Side-chain replacements in a minibinder against PodJL

A tyrosine, with a broad aromatic face and a hydroxyl at its tip, was the most distinctive residue of the largely helical site addressed on the bacterial localization factor PodJL. The binder was a 75-residue miniprotein. All structures and effects on binding described here came from computational prediction, and none from laboratory measurement.

Target sequence: MNISIKKWLFYVMISHIFVVNSVMAQSTQDGLNAYQAENFEKAVKILTPLAENGDTRAQSTLGVIYYNGKGVIEDIDKAYVLFSRAASSGDIDAQFNLANLFLYDPALPVEVEDRDKEAVRWFLHAARQGHADAQYHLGLLLMAGTGVTRNTEEAYLWIHKAALQEHKGAQIFLGEYDE

Starting binder sequence: MSQKIQDTVPKVFPEVAHEYDDELDEDDPGGLFEALRNKGRKLDPDAEEDEIAEELYEAAEEFLEELEEEEEEEE

Predicted structure:
Amino acid sequence: MNISIKKWLFYVMISHIFVVNSVMAQSTQDGLNAYQAENFEKAVKILTPLAENGDTRAQSTLGVIYYNGKGVIEDIDKAYVLFSRAASSGDIDAQFNLANLFLYDPALPVEVEDRDKEAVRWFLHAARQGHADAQYHLGLLLMAGTGVTRNTEEAYLWIHKAALQEHKGAQIFLGEYDE
Amino acid sequence: MSQKIQDTVPKVFPEVAHEYDDELDEDDPGGLFEALRNKGRKLDPDAEEDEIAEELYEAAEEFLEELEEEEEEEE
Repeated sequence: MNISIKKWLFYVMISHIFVVNSVMAQSTQDGLNAYQAENFEKAVKILTPLAENGDTRAQSTLGVIYYNGKGVIEDIDKAYVLFSRAASSGDIDAQFNLANLFLYDPALPVEVEDRDKEAVRWFLHAARQGHADAQYHLGLLLMAGTGVTRNTEEAYLWIHKAALQEHKGAQIFLGEYDE
Repeated sequence: MSQKIQDTVPKVFPEVAHEYDDELDEDDPGGLFEALRNKGRKLDPDAEEDEIAEELYEAAEEFLEELEEEEEEEE
């Protein structure tokens, strides 16, 4: 009798956890769908509490919204915080976006010694996980010697990896410049 | 900087670096990349891709002209 009640309570607890997780996953997808439909006000309303609760895709997408000022006033500082959280949790797109933020936005109020080195570091994280745009950017930074010691041989290797994924810029680079 | 601008810089940079390879020494590709980034930071975020490319090519031309002027002054 007591053992059966404990098992029943355990199963109720497990099913409640499952329902909560399913509802949060559906809510995130609703926010992403609103974003893709360019309903940015709705996307922000849905994604903001999810991002605050640690949903990585919500953080990454909300970061893009604030970076571009779509349906909200542009807020680069908020975009940085959101991208940093998502990138640290392994979101590949957020790692790429964070790297771009370091590379292109020098006014970012972040205490780092060398923003170009930070950009290279985050491009490398995304590139190692197969992000083609990150592989291409890392290759260009190696070719330029921006944030990293110039290394055209390593640059070629990364650009070739991006081209194998049909990255157009990388394919043009290899078809027009690798002669 | 808008996504279109961020997407255009990595298209213009390697084309110019390749086309003018004979005129660039080892450290010049870094300067070229910085010139393009600086121009991109000043562009209208709503600019269309072809306008962005024209402005970036103009910045690349200005960078190359500065290199030529520095060489003439060293003579």

That tyrosine was the target's Tyr104. In the starting model, Gln6 and Val9 of the binder's first helix lay against it, while Pro10, Phe13 and Pro14 extended the interface toward the target's Tyr136, Leu140 and Phe173. From the binder's second helix, Phe33 met a nonpolar patch including the target's Leu141 and Ala144, and Arg37 paired with the target's Asp116. Each trial was made on, and compared with, the running best, initially the starting design.

1. Once P29K+R41K was made, predicted recognition of the target improved. Binder Pro29 had only grazed the target, whereas the longer lysine reached its Phe173. Binder Lys41 gave up the arginine's hydrogen bond to the backbone of target Leu103 and its contact with Pro106, settling against Tyr104. The pose also shifted, bringing binder Phe13 onto target Phe173, so neither replacement could be credited alone. Both were carried forward.

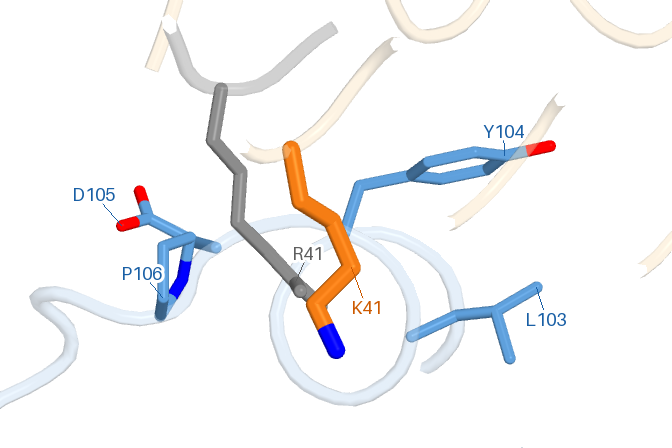
R41K beside target Leu103, Tyr104, Asp105 and Pro106, with the old side chain gray, the new one orange and target residues blue. Throughout, dashed lines are the polar contacts of just the one model drawn; the text goes by what most predictions agree on, which may be fewer bonds.

2. V9L+P14G was tried; binding dropped sharply, according to the model. Binder Leu9 kept the valine's contact with target Tyr104, but glycine at 14 lost the proline's fit against target Gly169, Ile172 and Phe173. Removal of that rigid, nonpolar ring was the likelier cause, although it was not isolated.

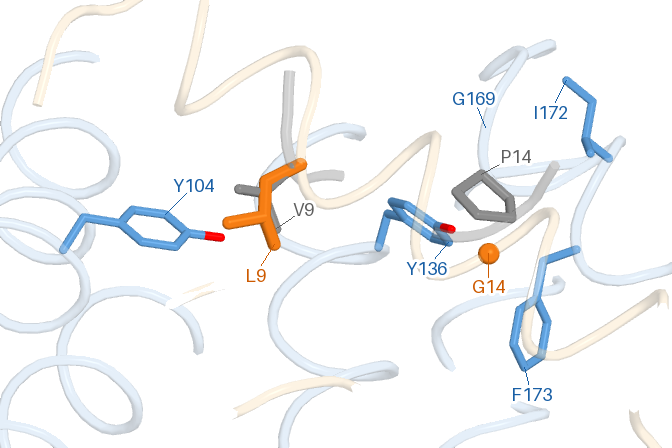
V9L+P14G with target Tyr104, Tyr136, Gly169, Ile172 and Phe173.

3. The P10G+P14I variant was assessed, and the predicted verdict was strongly detrimental. Binder Pro10 had rested against target Tyr136 and His137, with a backbone hydrogen bond to the tyrosine; glycine made only glancing contact. Binder Ile14 retained target Phe173 but exchanged Gly169 and Ile172 for Tyr136 and Leu140. The pose moved, suggesting that one or both prolines helped seat the first helix.

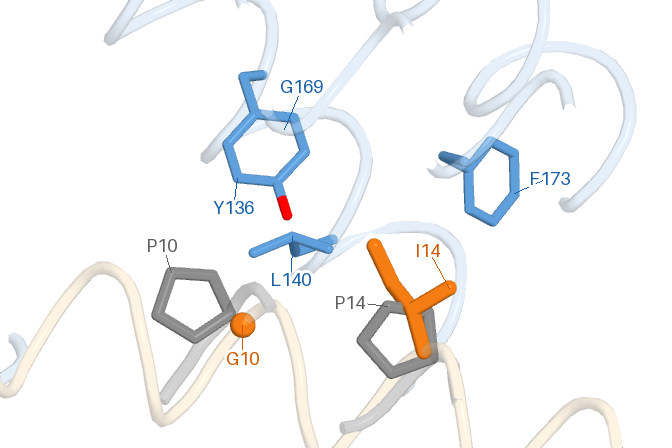
P10G+P14I with target Tyr136, Leu140, Gly169 and Phe173, the old binder laid onto the new pose.

4. F33I+R37K was highly unfavorable for predicted binding. Binder Phe33 had lain against target Leu140 and Leu141. Binder Arg37 had touched target Leu103 and Tyr104, hydrogen-bonded to the Leu103 backbone and formed the Asp116 salt bridge. Isoleucine is shorter than phenylalanine and lysine lacks arginine's branched hydrogen-bonding head, but the variant could not be placed reliably, so its contacts remained unknown.

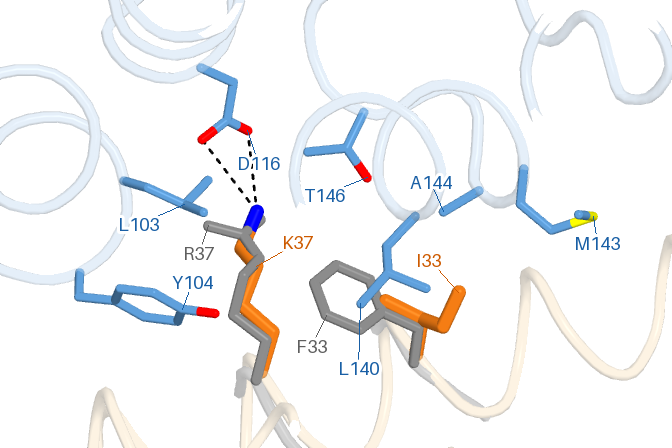
F33I+R37K with target Leu103, Tyr104, Asp116, Leu140, Met143, Ala144 and Thr146.

5. With E15F+F33V in place, modelled binding fell steeply. Binder Phe15 touched target Ile172, as the glutamate had. Binder Val33 met target Leu140 and Ala144 but no longer Leu141, suggesting that it was too short to fill the aromatic ring's place.

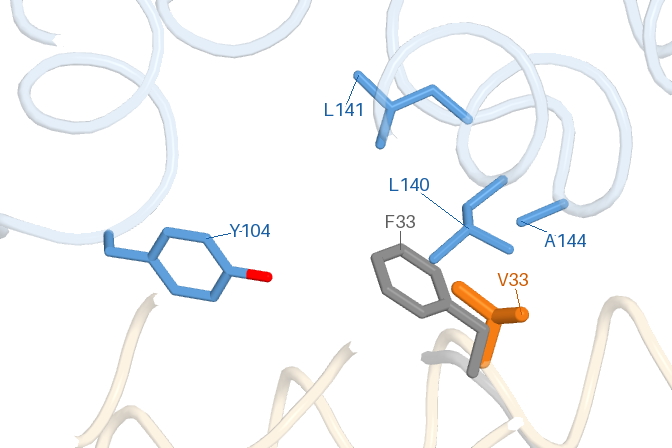
F33V with target Tyr104, Leu140, Leu141 and Ala144.

6. When Q3R+R37S was introduced, recognition was predicted to deteriorate. Binder Arg3 reached target Tyr67, which the glutamine had merely brushed. Binder Ser37, however, was too short for the Asp116 salt bridge or the Leu103 backbone bond and scarcely reached Tyr104. These losses on the target probably outweighed the new contact.

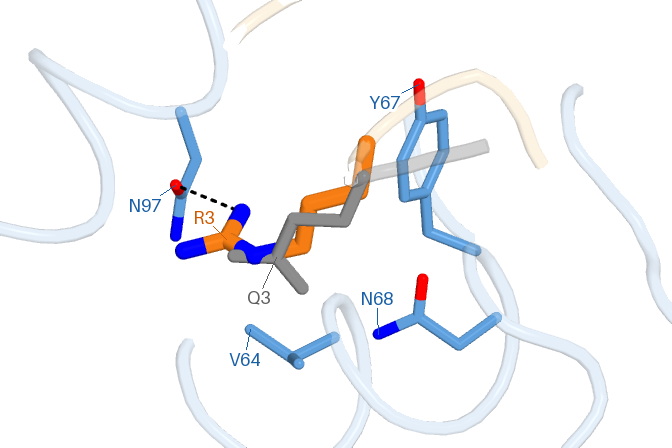
Q3R with target Val64, Tyr67, Asn68 and Asn97.

7. F33V was tried alone; computed binding dropped heavily. The binder's valine again traded target Leu141 for Ala144, and binder Arg37 lost its bond to the target's Leu103 backbone. This replacement thus sufficed for a large loss, and the phenylalanine appeared to support neighboring interactions as well as its own.

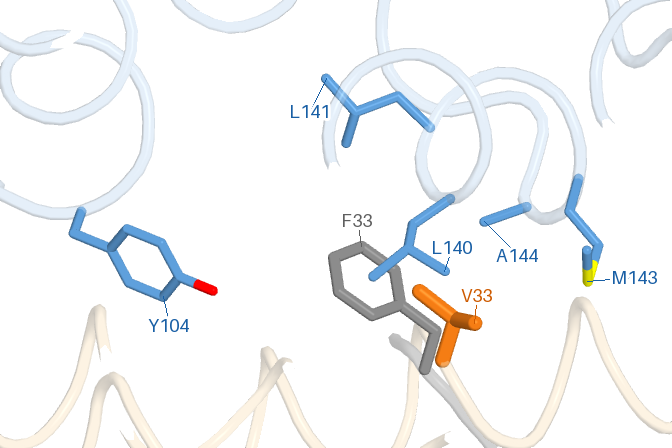
F33V with target Tyr104, Leu140, Leu141, Met143 and Ala144.

8. Evaluation of Q6N+A17F returned a markedly detrimental prediction. Binder Asn6, one methylene shorter than glutamine, stayed against target Asn100 and Tyr104 but lost the hydrogen bond to Tyr67. Binder Phe17 found only the alanine's existing partner, target Phe173. Either the missing bond or the added bulk could have been responsible.

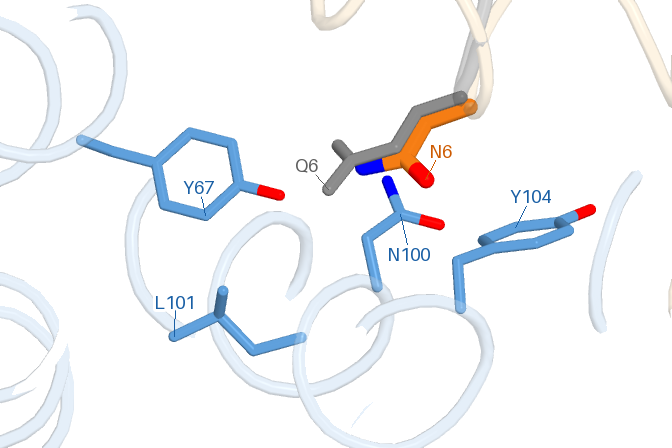
Q6N with target Tyr67, Asn100, Leu101 and Tyr104.

9. E15I was essentially neutral for predicted binding. Glutamate and isoleucine at this binder position both contacted target Ile172, so the contact seemed to need neither a charge nor a more hydrophobic partner. The running best kept Glu15.

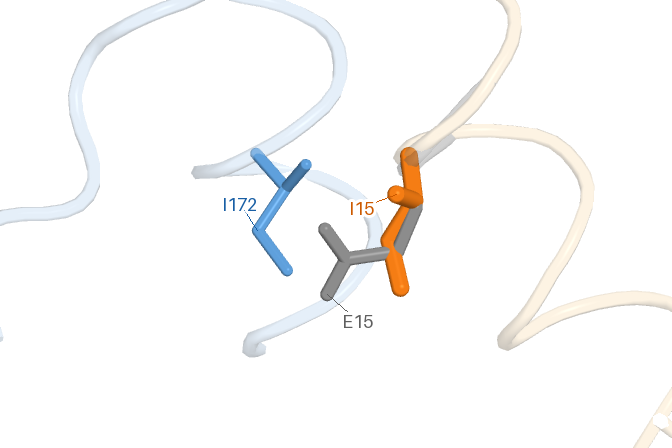
E15I beside target Ile172.

10. With F33L+R37S in place, expected binding fell far below that of the running best. The model found no dependable arrangement of the complex. The variant lacked both the ring that had met target Leu140 and Leu141 and the charge that had paired with Asp116. Since R37S had cost less in trial 6, albeit with another partner, leucine was probably a poor substitute at 33.

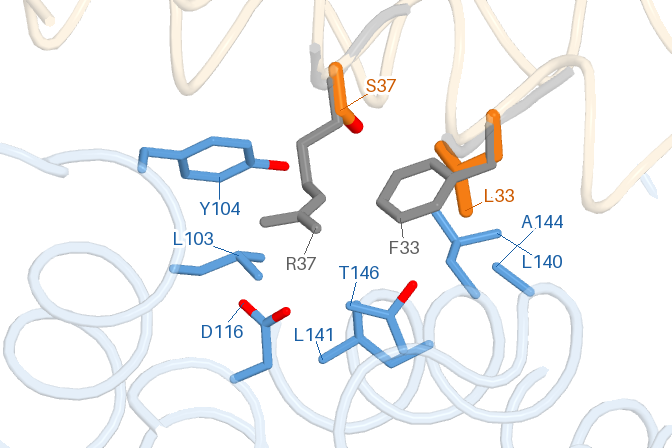
F33L+R37S with target Leu103, Tyr104, Asp116, Leu140, Leu141, Ala144 and Thr146.

11. After R37F was made, modelled recognition deteriorated severely. The binder's new ring still lay against target Leu103 and Tyr104 but could form neither the backbone hydrogen bond nor the Asp116 salt bridge, and binder Phe33 lost target Leu141. Nonpolar contact apparently could not replace the arginine's polar interactions, and the ring may also have disturbed its neighbors.

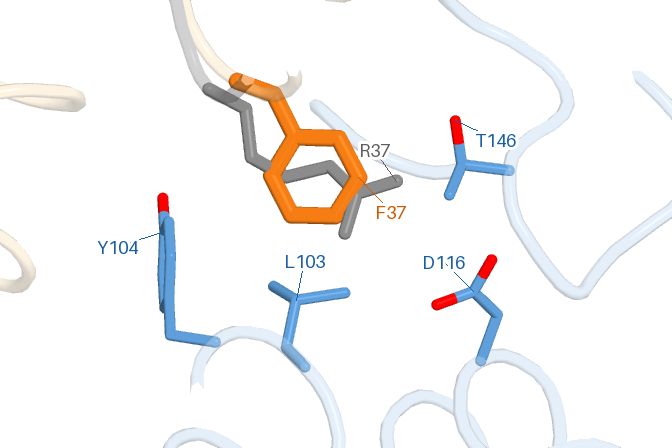
R37F with target Leu103, Tyr104, Asp116 and Thr146.

12. E26D+D27K was tried; binding rose, by the model's estimate. Binder Asp26 preserved the glutamate's contacts with target Thr152 and Tyr156, including the hydrogen bond to the latter. Binder Lys27 lay against target Arg150, forfeiting the aspartate's salt bridge and bringing like charges together. The contacts therefore did not explain the gain. Both replacements entered the running best.

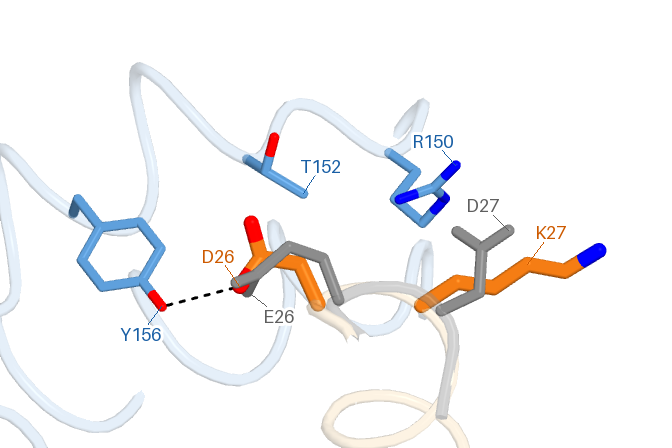
E26D+D27K with target Arg150, Thr152 and Tyr156.

13. The K29M+E34F variant was judged strongly detrimental in the prediction. Binder Met29 only skimmed target Phe173, where the lysine had rested. Binder Phe34 kept contact with target Thr146 but lost the glutamate's hydrogen bond to it and the contact with Ala144. Polar side chains seemed to suit this region better, though the two effects were not separated.

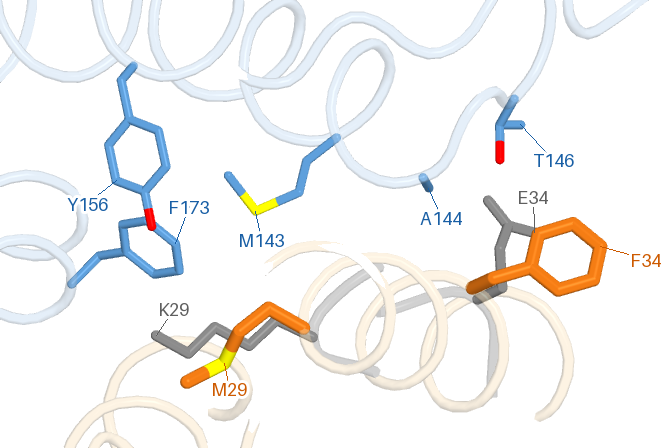
K29M+E34F with target Met143, Ala144, Thr146, Tyr156 and Phe173.

14. K27Y+F33Y was unfavorable for computed binding. Binder Tyr27 touched target Arg150 as the lysine had. Binder Tyr33 kept target Leu140 and gained a hydrogen bond to Tyr104, but lost Leu141. The decline was milder than in other variants altered at 33, consistent with the ring being useful and the hydroxyl less welcome, although K27Y may have contributed.

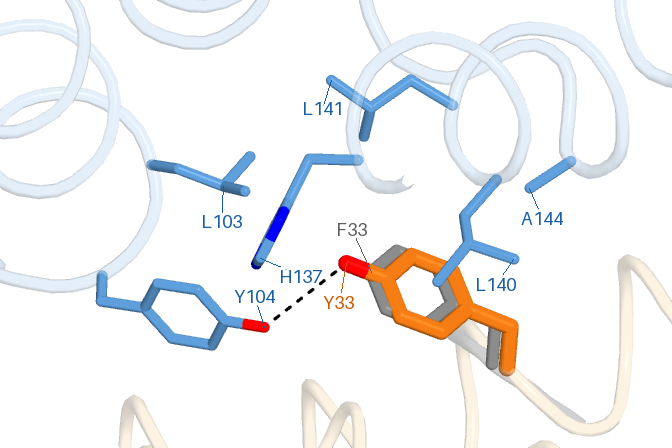
F33Y with target Leu103, Tyr104, His137, Leu140, Leu141 and Ala144.

15. With M1S in place, predicted binding rose. The binder's terminal methionine had simply leaned on target Glu74. Serine instead touched target Tyr67, hydrogen-bonded to Asn68 and made a backbone hydrogen bond to Glu74, while binder Gln3 gained contact with Asn68. A small polar residue appeared to suit this polar edge, and it was carried forward.

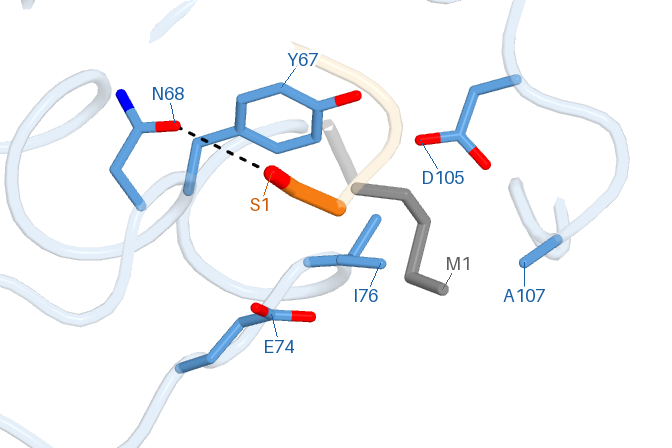
M1S with target Tyr67, Asn68, Glu74, Ile76, Asp105 and Ala107.

16. Once F33M+E34W was introduced, expected recognition deteriorated greatly. Binder Met33, like valine earlier, reached target Leu140 and Ala144 but missed Leu141, so a longer nonpolar chain did not restore the ring's contacts. Binder Trp34 hardly engaged target Ala144 and Thr146 and lost the glutamate's hydrogen bond. Both changes plausibly contributed.

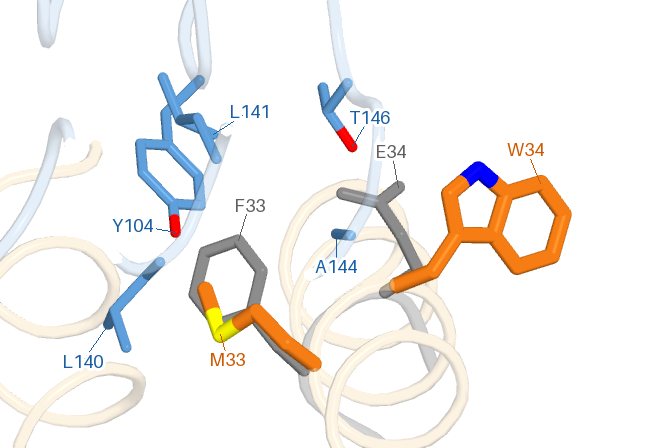
F33M+E34W with target Tyr104, Leu140, Leu141, Ala144 and Thr146.

17. Q6F+G30E was tried; binding dropped drastically in the model, which could not position the variant with confidence. Phenylalanine could not supply binder Gln6's hydrogen bond to target Tyr67. Binder Gly30 had lain near target Met143 and Ala144, where a glutamate may have lacked room. Both explanations remained conjectural.

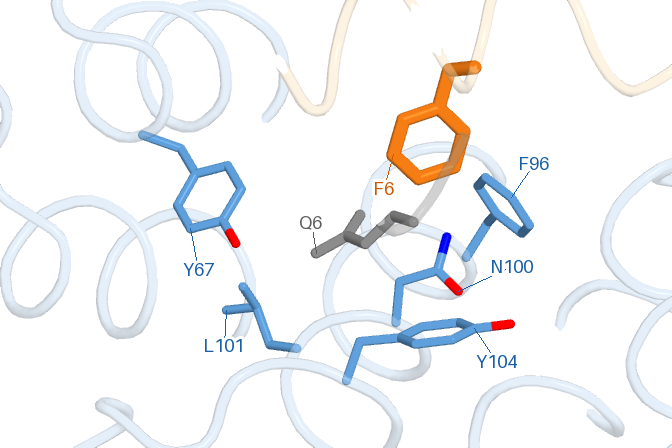
Q6F with target Tyr67, Phe96, Asn100, Leu101 and Tyr104, the variant laid onto the earlier design's pose.

18. For F33P, the computed verdict was severely detrimental. No trustworthy pose emerged. Proline removed the binder's aromatic contact with target Leu140 and Leu141 and, lacking a backbone amide hydrogen, may also have distorted the second helix.

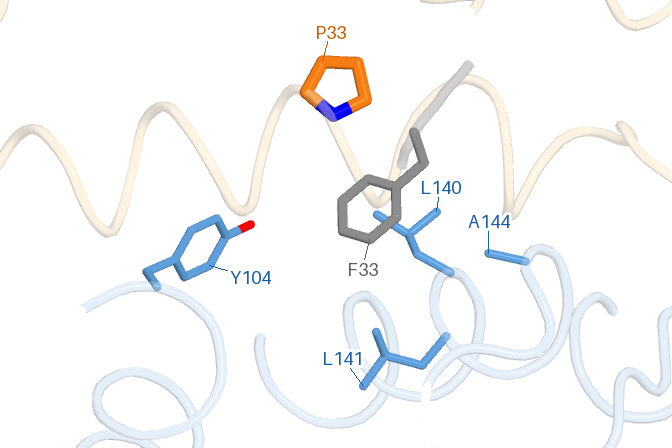
F33P with target Tyr104, Leu140, Leu141 and Ala144, the variant laid onto the earlier design's pose.

The best design overall was that of trial 15, carrying M1S+E26D+D27K+P29K+R41K. Its interface was modelled with confidence, and it was predicted to bind far better than the starting design.

Final binder sequence: SSQKIQDTVPKVFPEVAHEYDDELDDKDKGGLFEALRNKGKKLDPDAEEDEIAEELYEAAEEFLEELEEEEEEEE

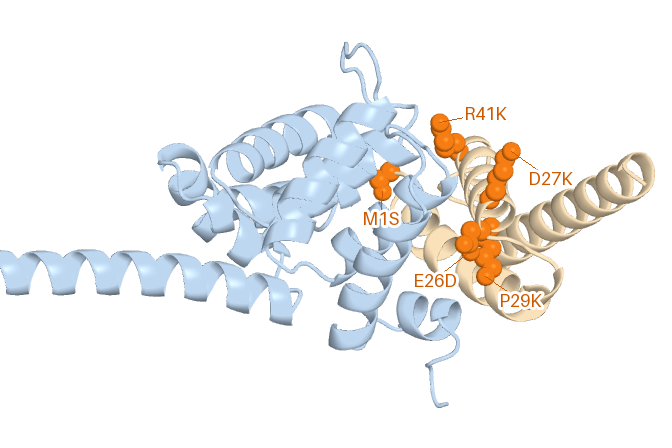
The whole final complex, with the target pale blue, the binder pale orange and side chains differing from the start as orange spheres.

For this target, the predictions favored a second binder helix anchored by two residues: phenylalanine at 33 against target Leu140 and Leu141, and arginine at 37 bridging target Asp116 and the Leu103 backbone beside Tyr104. Every variant that altered either fared worse, with single replacements confirming the predicted cost of valine or proline at 33 and phenylalanine at 37. At the binder's amino terminus, the predictions favored a small hydrogen-bonding serine facing target Asn68 and Glu74.

The remaining preferences rested on paired replacements and were less certain. In the first helix, the models favored glutamine at 6, long enough to bond to target Tyr67, and prolines at 10 and 14 against target Tyr136 and Phe173. In the second, they favored glutamate at 34 bonding to target Thr146, aspartate at 26 bonding to target Tyr156, and lysines at 27, 29 and 41. Binder position 15 tolerated either glutamate or isoleucine. The predictions argued against exchanging either proline for glycine, shortening the anchors, or putting aromatic bulk where the binder's Gln6, Glu34 and Arg37 made hydrogen bonds.